The target was a bacterial MOSC domain-containing protein: MIMGKIVSIVYRPDSVPAKPADHFSRVPLQAATLVTDYGIEGDRKGGNPSRNLNIMAQETMSELASEGFAAQPGAMGEQIVIGELGENFNQLPEGTQLKIGAQAVVELTSPRTGCERFEAIQKKDPKDAVRRLGMMARVVQGGPIQIGDAVTVLQDVRVRHD

The starting design was a 70-residue minibinder: DLKTNFKSPEDFLKYMDQIQDYINADEYVELVKVAKKNGLLTEDVVKILLEDFPISEKLKKRVLKVRNSN

The two are predicted to dock like this:
């Protein structure tokens, strides 16, 4: 079932090494390659176990914008924004796998929590957006992605927890 | 799941650059403690953390407390 589509991709390349105090320095992309167990190819924010990407819903970003958060692409520290969703993204369980475009598959690993940089940049307490800061994800299968690619929930997503 | 061992100051600083945007203050301090345990929390490393990694004044104090502990 198609869940939505990619509306924004941003990353932090080696050419933008600085970490400014007042914003997340991110570069927009029309297209990218997702790399298994890494994230977006060339992204300085990639490579963390279980936290390759932060993915947010466009609808959630719009809601936060109406509450005074900066919500332009990358402003929440996210890499990927998915649009044309219902309210379902924030309710997807950990372990849910999403197919993006023809090949790429990501697994949602945990809700993203606030960080020190988020609070400093947004001038907002992360507790004002609990459970609305997106999901962390791991790239299970790499592949090209681009703005407009379909995002679909894979039906066979659950691995039993031991 | 936070990294539990660092091999060099460069390994630590690269990881902090990657992970900072995904962790809270307590998780940040835990990583600094790991670096200290590994013998990596030198004066130069702390200077980089305080100058190149924008963090709150409260968190800066916590980092310095780890640096100064036994």
């Amino acid at each position: 079932m198609i869940m939505g589509k990619i509306v924004s991709i941003v990353y932090r390349p080696d050419s933008v090494p600085a970490k400014p105090a007042d914003h997340f320095s991110r570069v927009p992309l029309q297209a990218a390659t997702l790399v298994t167990d890494y994230g977006i190819e060339g992204d300085r924010k990639g490579g963390n176990p279980s936290r390759n990407l932060n993915i947010m819903a466009q609808e959630t970003m719009s809601e936060l914008a109406s509450e005074g958060f900066a919500a332009q692409p990358g402003a929440m520290g996210e890499q990927i924004v998915i649009g044309e969703l219902g309210e379902n993204f924030n309710q997807l369980p950990e372990g849910t796998q999403l197919k993006i475009g023809a090949q790429a598959v990501v697994e949602l690993t945990s809700p993203r929590t606030g960080c020190e940089r988020f609070e400093a940049i947004q001038k907002k307490d992360p507790k004002d957006a609990v459970r609305r800061l997106g999901m962390m994800a791991r790239v299970v299968q790499g592949g090209p992605i681009q703005i407009g690619d379909a995002v679909t929930v894979l039906q066979d997503v659950r691995v039993r927890h031991d | 799941d936070l990294k539990t061992n660092f091999k060099s100051p460069e390994d630590f600083l690269k990881y902090m650059d990657q992970i900072q945007d995904y962790i809270n203050a307590d998780e940040y301090v835990e990583l600094v403690k790991v670096a200290k345990k590994n013998g990596l929390l030198t004066e130069d490393v702390v200077k980089i953390l305080l100058e190149d990694f924008p963090i709150s004044e409260k968190l800066k104090k916590r980092v310095l407390k780890v640096r100064n502990s036994n």

The site lay mostly on target loops rich in basic residues, including R12, K19, R26, R44, K45, R51 and R112, alongside a helix bearing E116 and R117. The binder met it chiefly through the end of helix 1 and the following loop, residues 17 to 22, with further contacts from E27 and from residues 53 to 59. All structures and binding outcomes here were computed, not measured. Each step made replacements in the template, meaning the best design up to that point.

## Step 1: D11E + Q20D

With D11E + Q20D installed, the binder was predicted to be far superior. In helix 1, Q20 had hydrogen-bonded to target K19 and rested against K19 and R117. D20 instead formed salt bridges with target K19 and K45, while binder D21 gave up its bridge to K19. Binder Y22 also gained hydrogen bonds to target R26 and the G77 backbone. Position 11 made no lasting contact either way, so a carboxylate between lysines is the likelier explanation, though it was not tested alone. Both replacements entered the template.

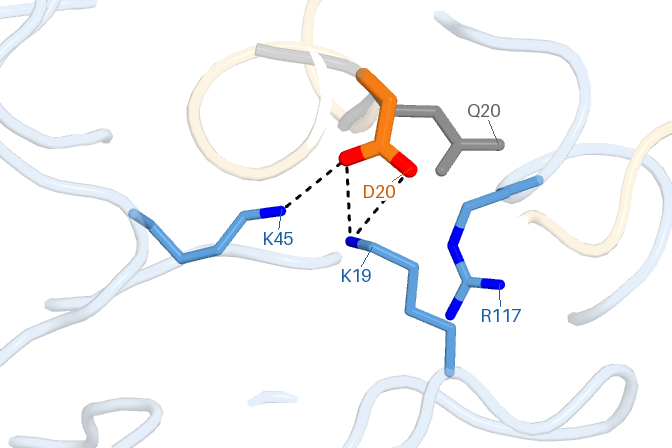
Q20D with target K19, K45 and R117, showing the old side chain in gray, the new one in orange and target residues in blue. The close-ups each come from a single predicted structure, whose polar contacts are dashed; the discussion ignores those that don't recur across predictions.

## Step 2: Q18M + I19M

For binding the target, Q18M + I19M was expected to be inferior to the template. Near the end of helix 1, Q18 had hydrogen-bonded to the backbone of target G46. M18 lay along target K45 to N48 and bonded to K45 through its backbone, but its side chain had no donor to offer. M19 kept the isoleucine's contacts with target N48 and R51, while binder Y22 lost its bonds to R26 and G77. Extra nonpolar contact apparently did not make up for the polar losses, and the template stayed.

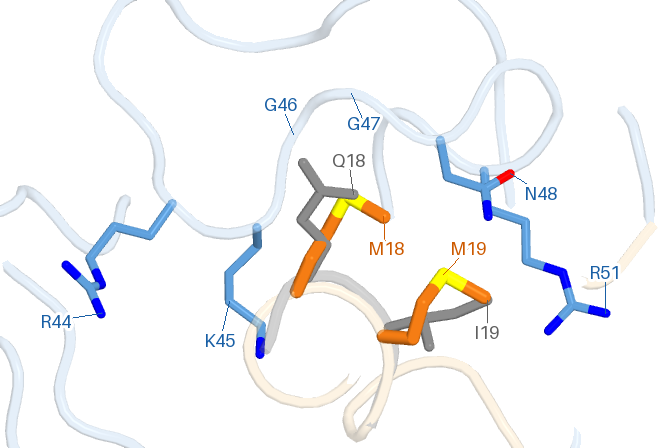
Q18M + I19M beside target residues R44 to N48 and R51.

## Step 3: Y15S

Y15S was tried, and modelled binding rose. The tyrosine in helix 1 had hydrogen-bonded to target N48, which the serine only grazed. Meanwhile binder L2 and K3 settled against target R51 and P49. Removing the ring may have let the binder's N-terminus approach this loop, a gain worth more than the hydrogen bond. S15 was kept.

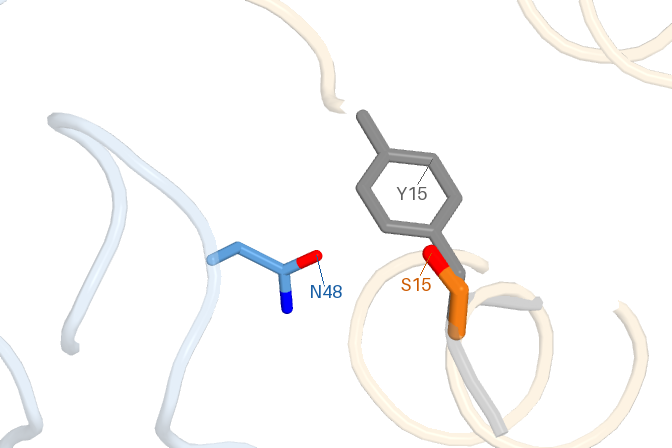
Y15S next to target N48.

## Step 4: I23N + A25Y

With I23N + A25Y in place, predicted binding was far weaker, and no reliable complex emerged. Binder I23, in the loop after helix 1, had only brushed target R51, G114 and C115, while A25 in helix 2 had sat against target E116. A tyrosine may not fit there, or the loop may need its hydrophobic isoleucine. Neither replacement was kept.

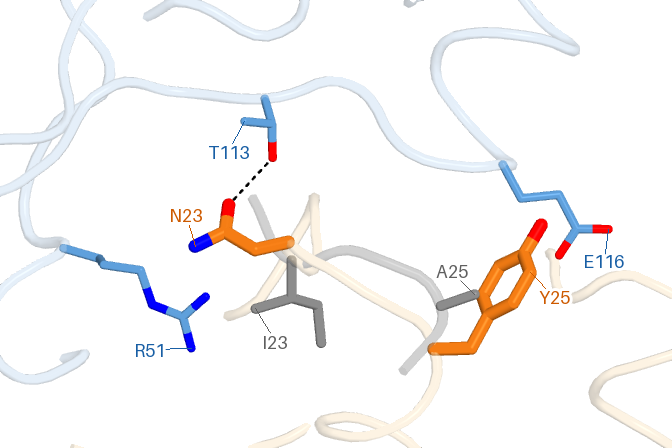
I23N + A25Y with target R51, T113 and E116.

## Step 5: K14D + Q18R

In the model, K14D + Q18R made a binder superior to the template. Where Q18 had bonded to the target G46 backbone, R18 hydrogen-bonded to target Y38 and the backbones of R44 and G46, and its own backbone bonded to N48. Arginine's reach and multiple donors suit exposed carbonyls, even on a basic surface. D14, a turn earlier in helix 1, held no persistent contact, but reversing that charge may also have helped. Although binder L2 slipped off target R51, the pair was carried forward.

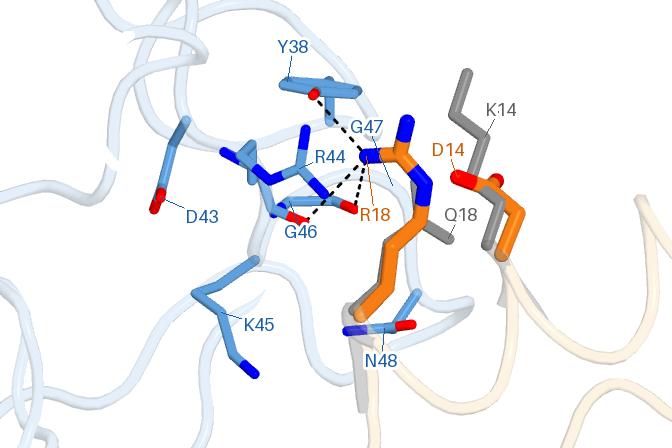
K14D + Q18R with target Y38 and the loop from D43 to N48.

## Step 6: S15Y + R18M

On trying S15Y + R18M, computed binding dropped sharply. Y15 recovered its hydrogen bond to target N48, but binder K3 left P49, consistent with the ring keeping the N-terminus away. M18 lay against target K45, G46 and N48 without the arginine's side-chain hydrogen bonds, and binder Y22 lost its bond to R26. Both replacements probably contributed, and the template was unchanged.

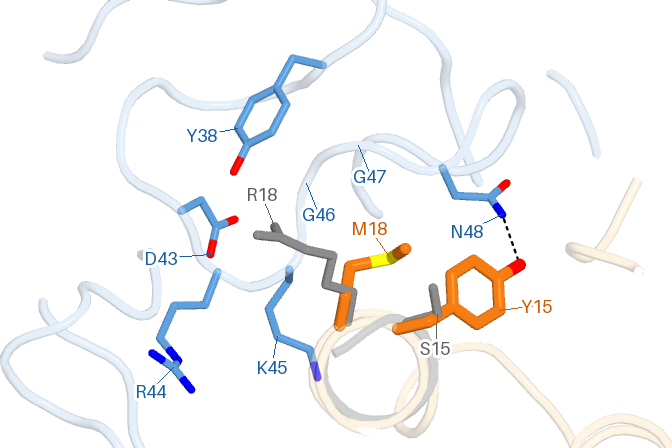
S15Y + R18M with target Y38 and residues D43 to N48.

## Step 7: Y22L + S56Y

Carrying Y22L + S56Y, the binder was predicted to be far inferior and could not be placed with confidence. Y22, in the loop after helix 1, had nestled among target K45, N54, R112 and M136, with hydrogen bonds to R26, Q79 and the G77 backbone. Leucine has neither its ring nor its hydroxyl. Binder S56, in a later loop, had held target E116 through both side chain and backbone, an arrangement a tyrosine would struggle to copy. Either loss might have sufficed, and the pair was dropped.

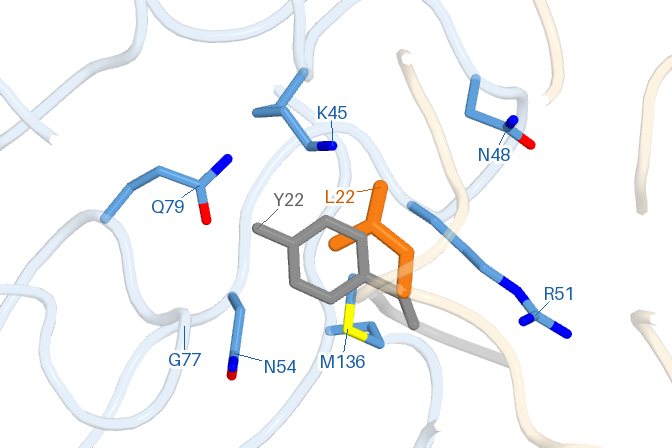
Y22L with target K45, N48, R51, N54, G77, Q79 and M136.

## Step 8: D20T + D52Y

D20T + D52Y left the binder inferior to the template in predicted binding. Neutral T20 made only glancing contact with target K19 and K45, where the aspartate had formed salt bridges. Position 52, in helix 3, merely skimmed K19 before and after. A new bridge from binder D14 to target R44 did not rescue the design. As in step 1, the charge at position 20 seemed to matter, and the template stood.

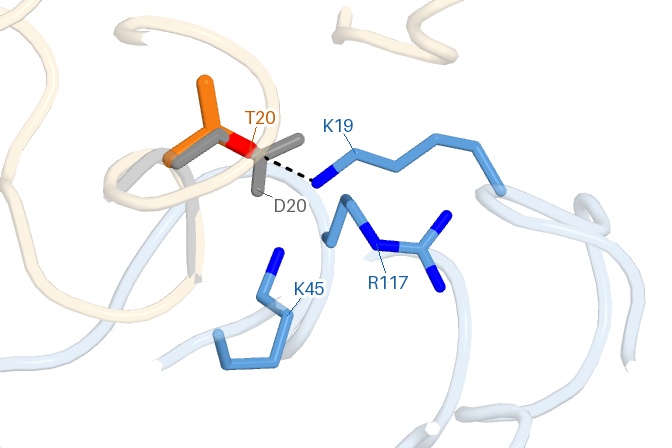
D20T with target K19, K45 and R117.

## Step 9: D1L + D21L

D1L + D21L was tried, and modelled binding fell steeply, leaving no dependable pose. Binder D21, just past helix 1, had bridged to target R26, K45 and R117 and lain against F24. Leucine is similar in size but would leave those cations without a partner. The N-terminal D1 had only brushed target P49 to R51, making D21L the stronger suspect. Both were discarded.

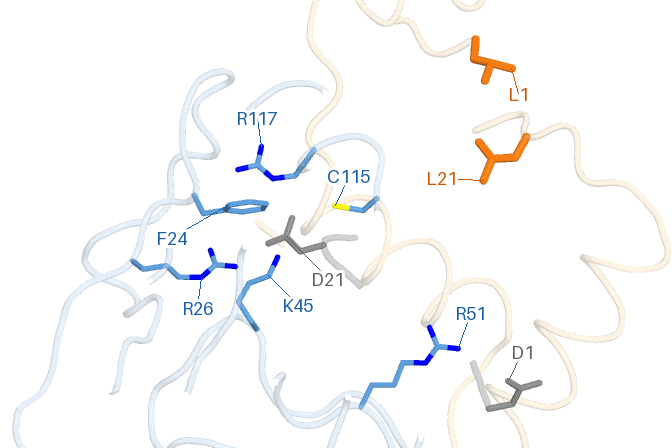
D1L + D21L, laid onto the earlier design's pose, with target F24, R26, K45, R51, C115 and R117.

## Step 10: N5K + R18D

With N5K + R18D installed, the prediction was a far inferior binder with no well-defined placement. N5, in the binder's N-terminal loop, had made no steady contact. Aspartate at 18 would be too short to replace the arginine and could not donate to the target's R44 and G46 carbonyls. A basic site evidently need not welcome acid everywhere, although the added lysine may share the blame. The template was retained.

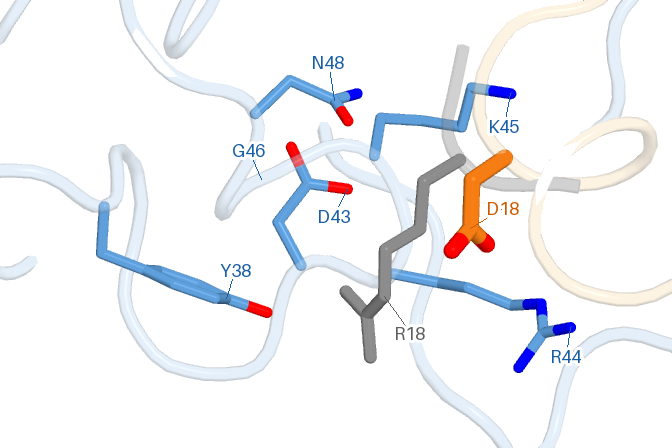
R18D with target Y38, D43, R44, K45, G46 and N48.

## Step 11: I23Y + L59R

Against the template, I23Y + L59R was expected to bind far less well, and its pose was unresolved. L59, in helix 4, had rested on target E116. Arginine might have paired with that glutamate, but would also bring positive charge near target R117. Binder I23 had scarcely touched the target, so any role may lie in supporting the loop carrying D21 and Y22. Neither replacement survived.

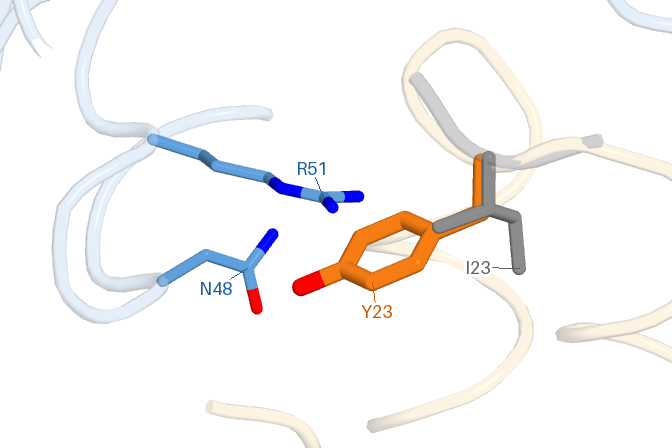
I23Y with target N48 and R51.

## Step 12: V34A

With V34A, modelled binding held about steady. This position in helix 2 made no lasting target contact as either residue, and elsewhere the interface shifted only a little. With no clear gain, V34 stayed.

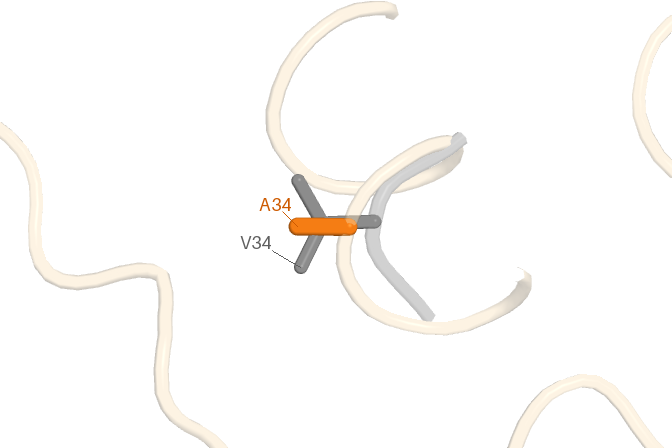
V34A, with no target residue close enough to be drawn.

## Step 13: R18F + P54Q

With R18F + P54Q, the binder was predicted to be far inferior. F18 leaned on target N48 and made a backbone bond to K45, but a phenyl ring could not replace the arginine's bonds to Y38, R44 and G46. In the loop after helix 3, Q54 kept the proline's contacts with target K19 and A21 but lost R117, and binder S56 lost its backbone bond to E116. Both patches seem to have suffered, and the pair was set aside.

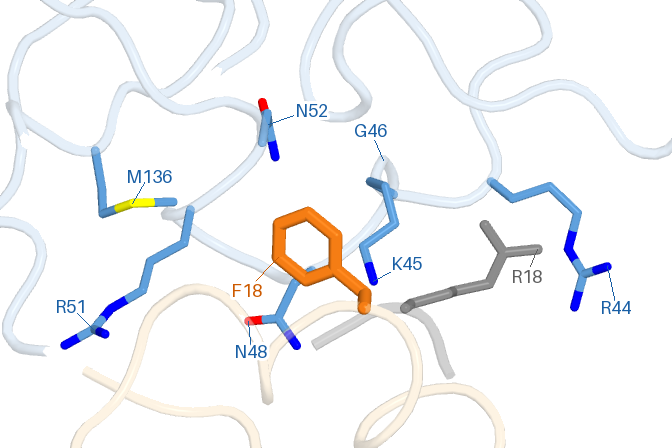
R18F with target R44, K45, G46, N48, R51, N52 and M136.

## Step 14: I19H + I55A

In computed binding, I19H + I55A ranked far below the template. The more polar H19 kept contact with target N48 but not R51, and binder R18 lost its backbone bond to N48. Trimming loop residue I55 removed a light touch on target E116, and its neighbors F53 and P54 came away from target K19 and A21, respectively. The isoleucines may help position the residues around them. Both remained in the template.

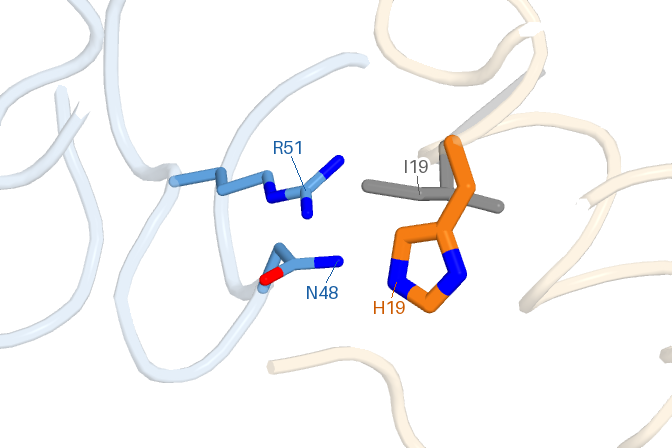
I19H with target N48 and R51.

## Step 15: Y28F + P54V

Y28F + P54V was tried, and predicted binding rose. Position 28, in helix 2, had no steady contact before or after. V54 touched only target A21, whereas the proline had also reached K19 and R117. Binder D14 gained a salt bridge to target R44, though R18 now lay near that like charge. The same bridge had appeared in step 8 without a net benefit, so the contacts do not really explain this gain. Both replacements joined the template.

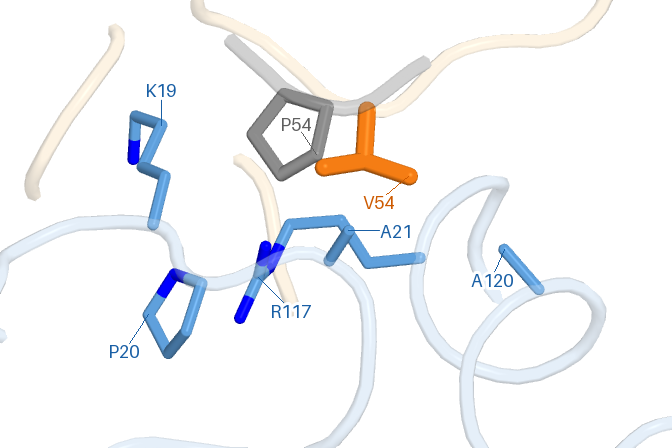
P54V with target K19, P20, A21, R117 and A120.

## Step 16: I19F + E27Q

With I19F + E27Q installed, the binder was expected to be far inferior, and no convincing complex formed. Both positions had engaged target R51: I19 by lying against it and N48, and E27 through a salt bridge from helix 2. Glutamine removed the charge, and phenylalanine may have crowded the same spot. The template stayed as it was.

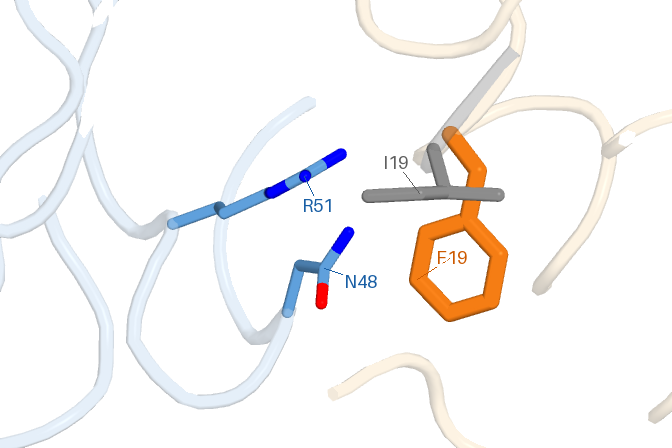
I19F with target N48 and R51.

## Step 17: D14K + R18M

For target binding, D14K + R18M was modelled as inferior to the template. K14 lost the salt bridge to target R44. M18 touched target G47 and kept the backbone bond to N48, but gave up the bonds to Y38 and G46. Relieving the like-charge contact between binder R18 and target R44 apparently did not repay these losses, and the pair was not kept.

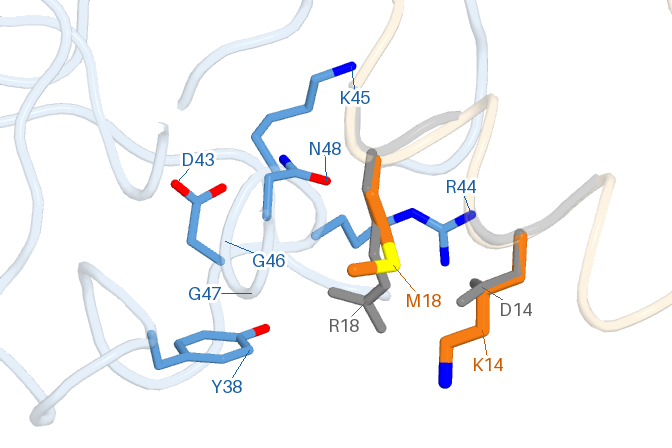
D14K + R18M with target Y38 and the D43 to N48 loop.

## The final design

The best design came from step 15 and carried D11E + K14D + Y15S + Q18R + Q20D + Y28F + P54V. It had a confidently modelled interface and was predicted to bind far better than the start.

Its sequence was: DLKTNFKSPEEFLDSMDRIDDYINADEFVELVKVAKKNGLLTEDVVKILLEDFVISEKLKKRVLKVRNSN

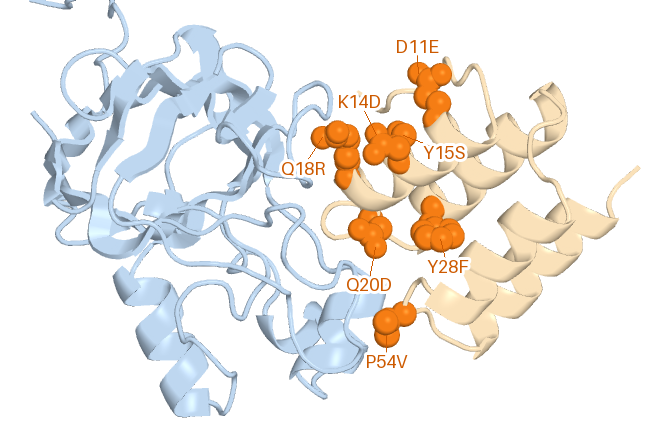
The final complex, with the target in pale blue, the binder in pale orange and side chains that differ from the start as orange spheres.

The predictions favored a binder anchored by residues 17 to 22, with acids facing the target's cations: D17 at R12 and K19, D20 at K19 and K45, and D21 at R26, K45 and R117. Binder D14 and E27 extended that pattern to target R44 and R51. Position 18 did best with arginine, a long donor reaching target Y38 and the G46 backbone, and position 22 used both the ring and hydroxyl of tyrosine. Around this core, the predictions favored a small serine at 15, isoleucine at 19, and S56 with the aliphatic I55 and L59 against target E116.

They disfavored tyrosine at 15, neutralizing the acids at 20, 21 or 27, methionine, phenylalanine or aspartate at 18, and replacing I19, Y22 or I23. Only the preference at 15 was isolated; the others rest on paired replacements and are less certain.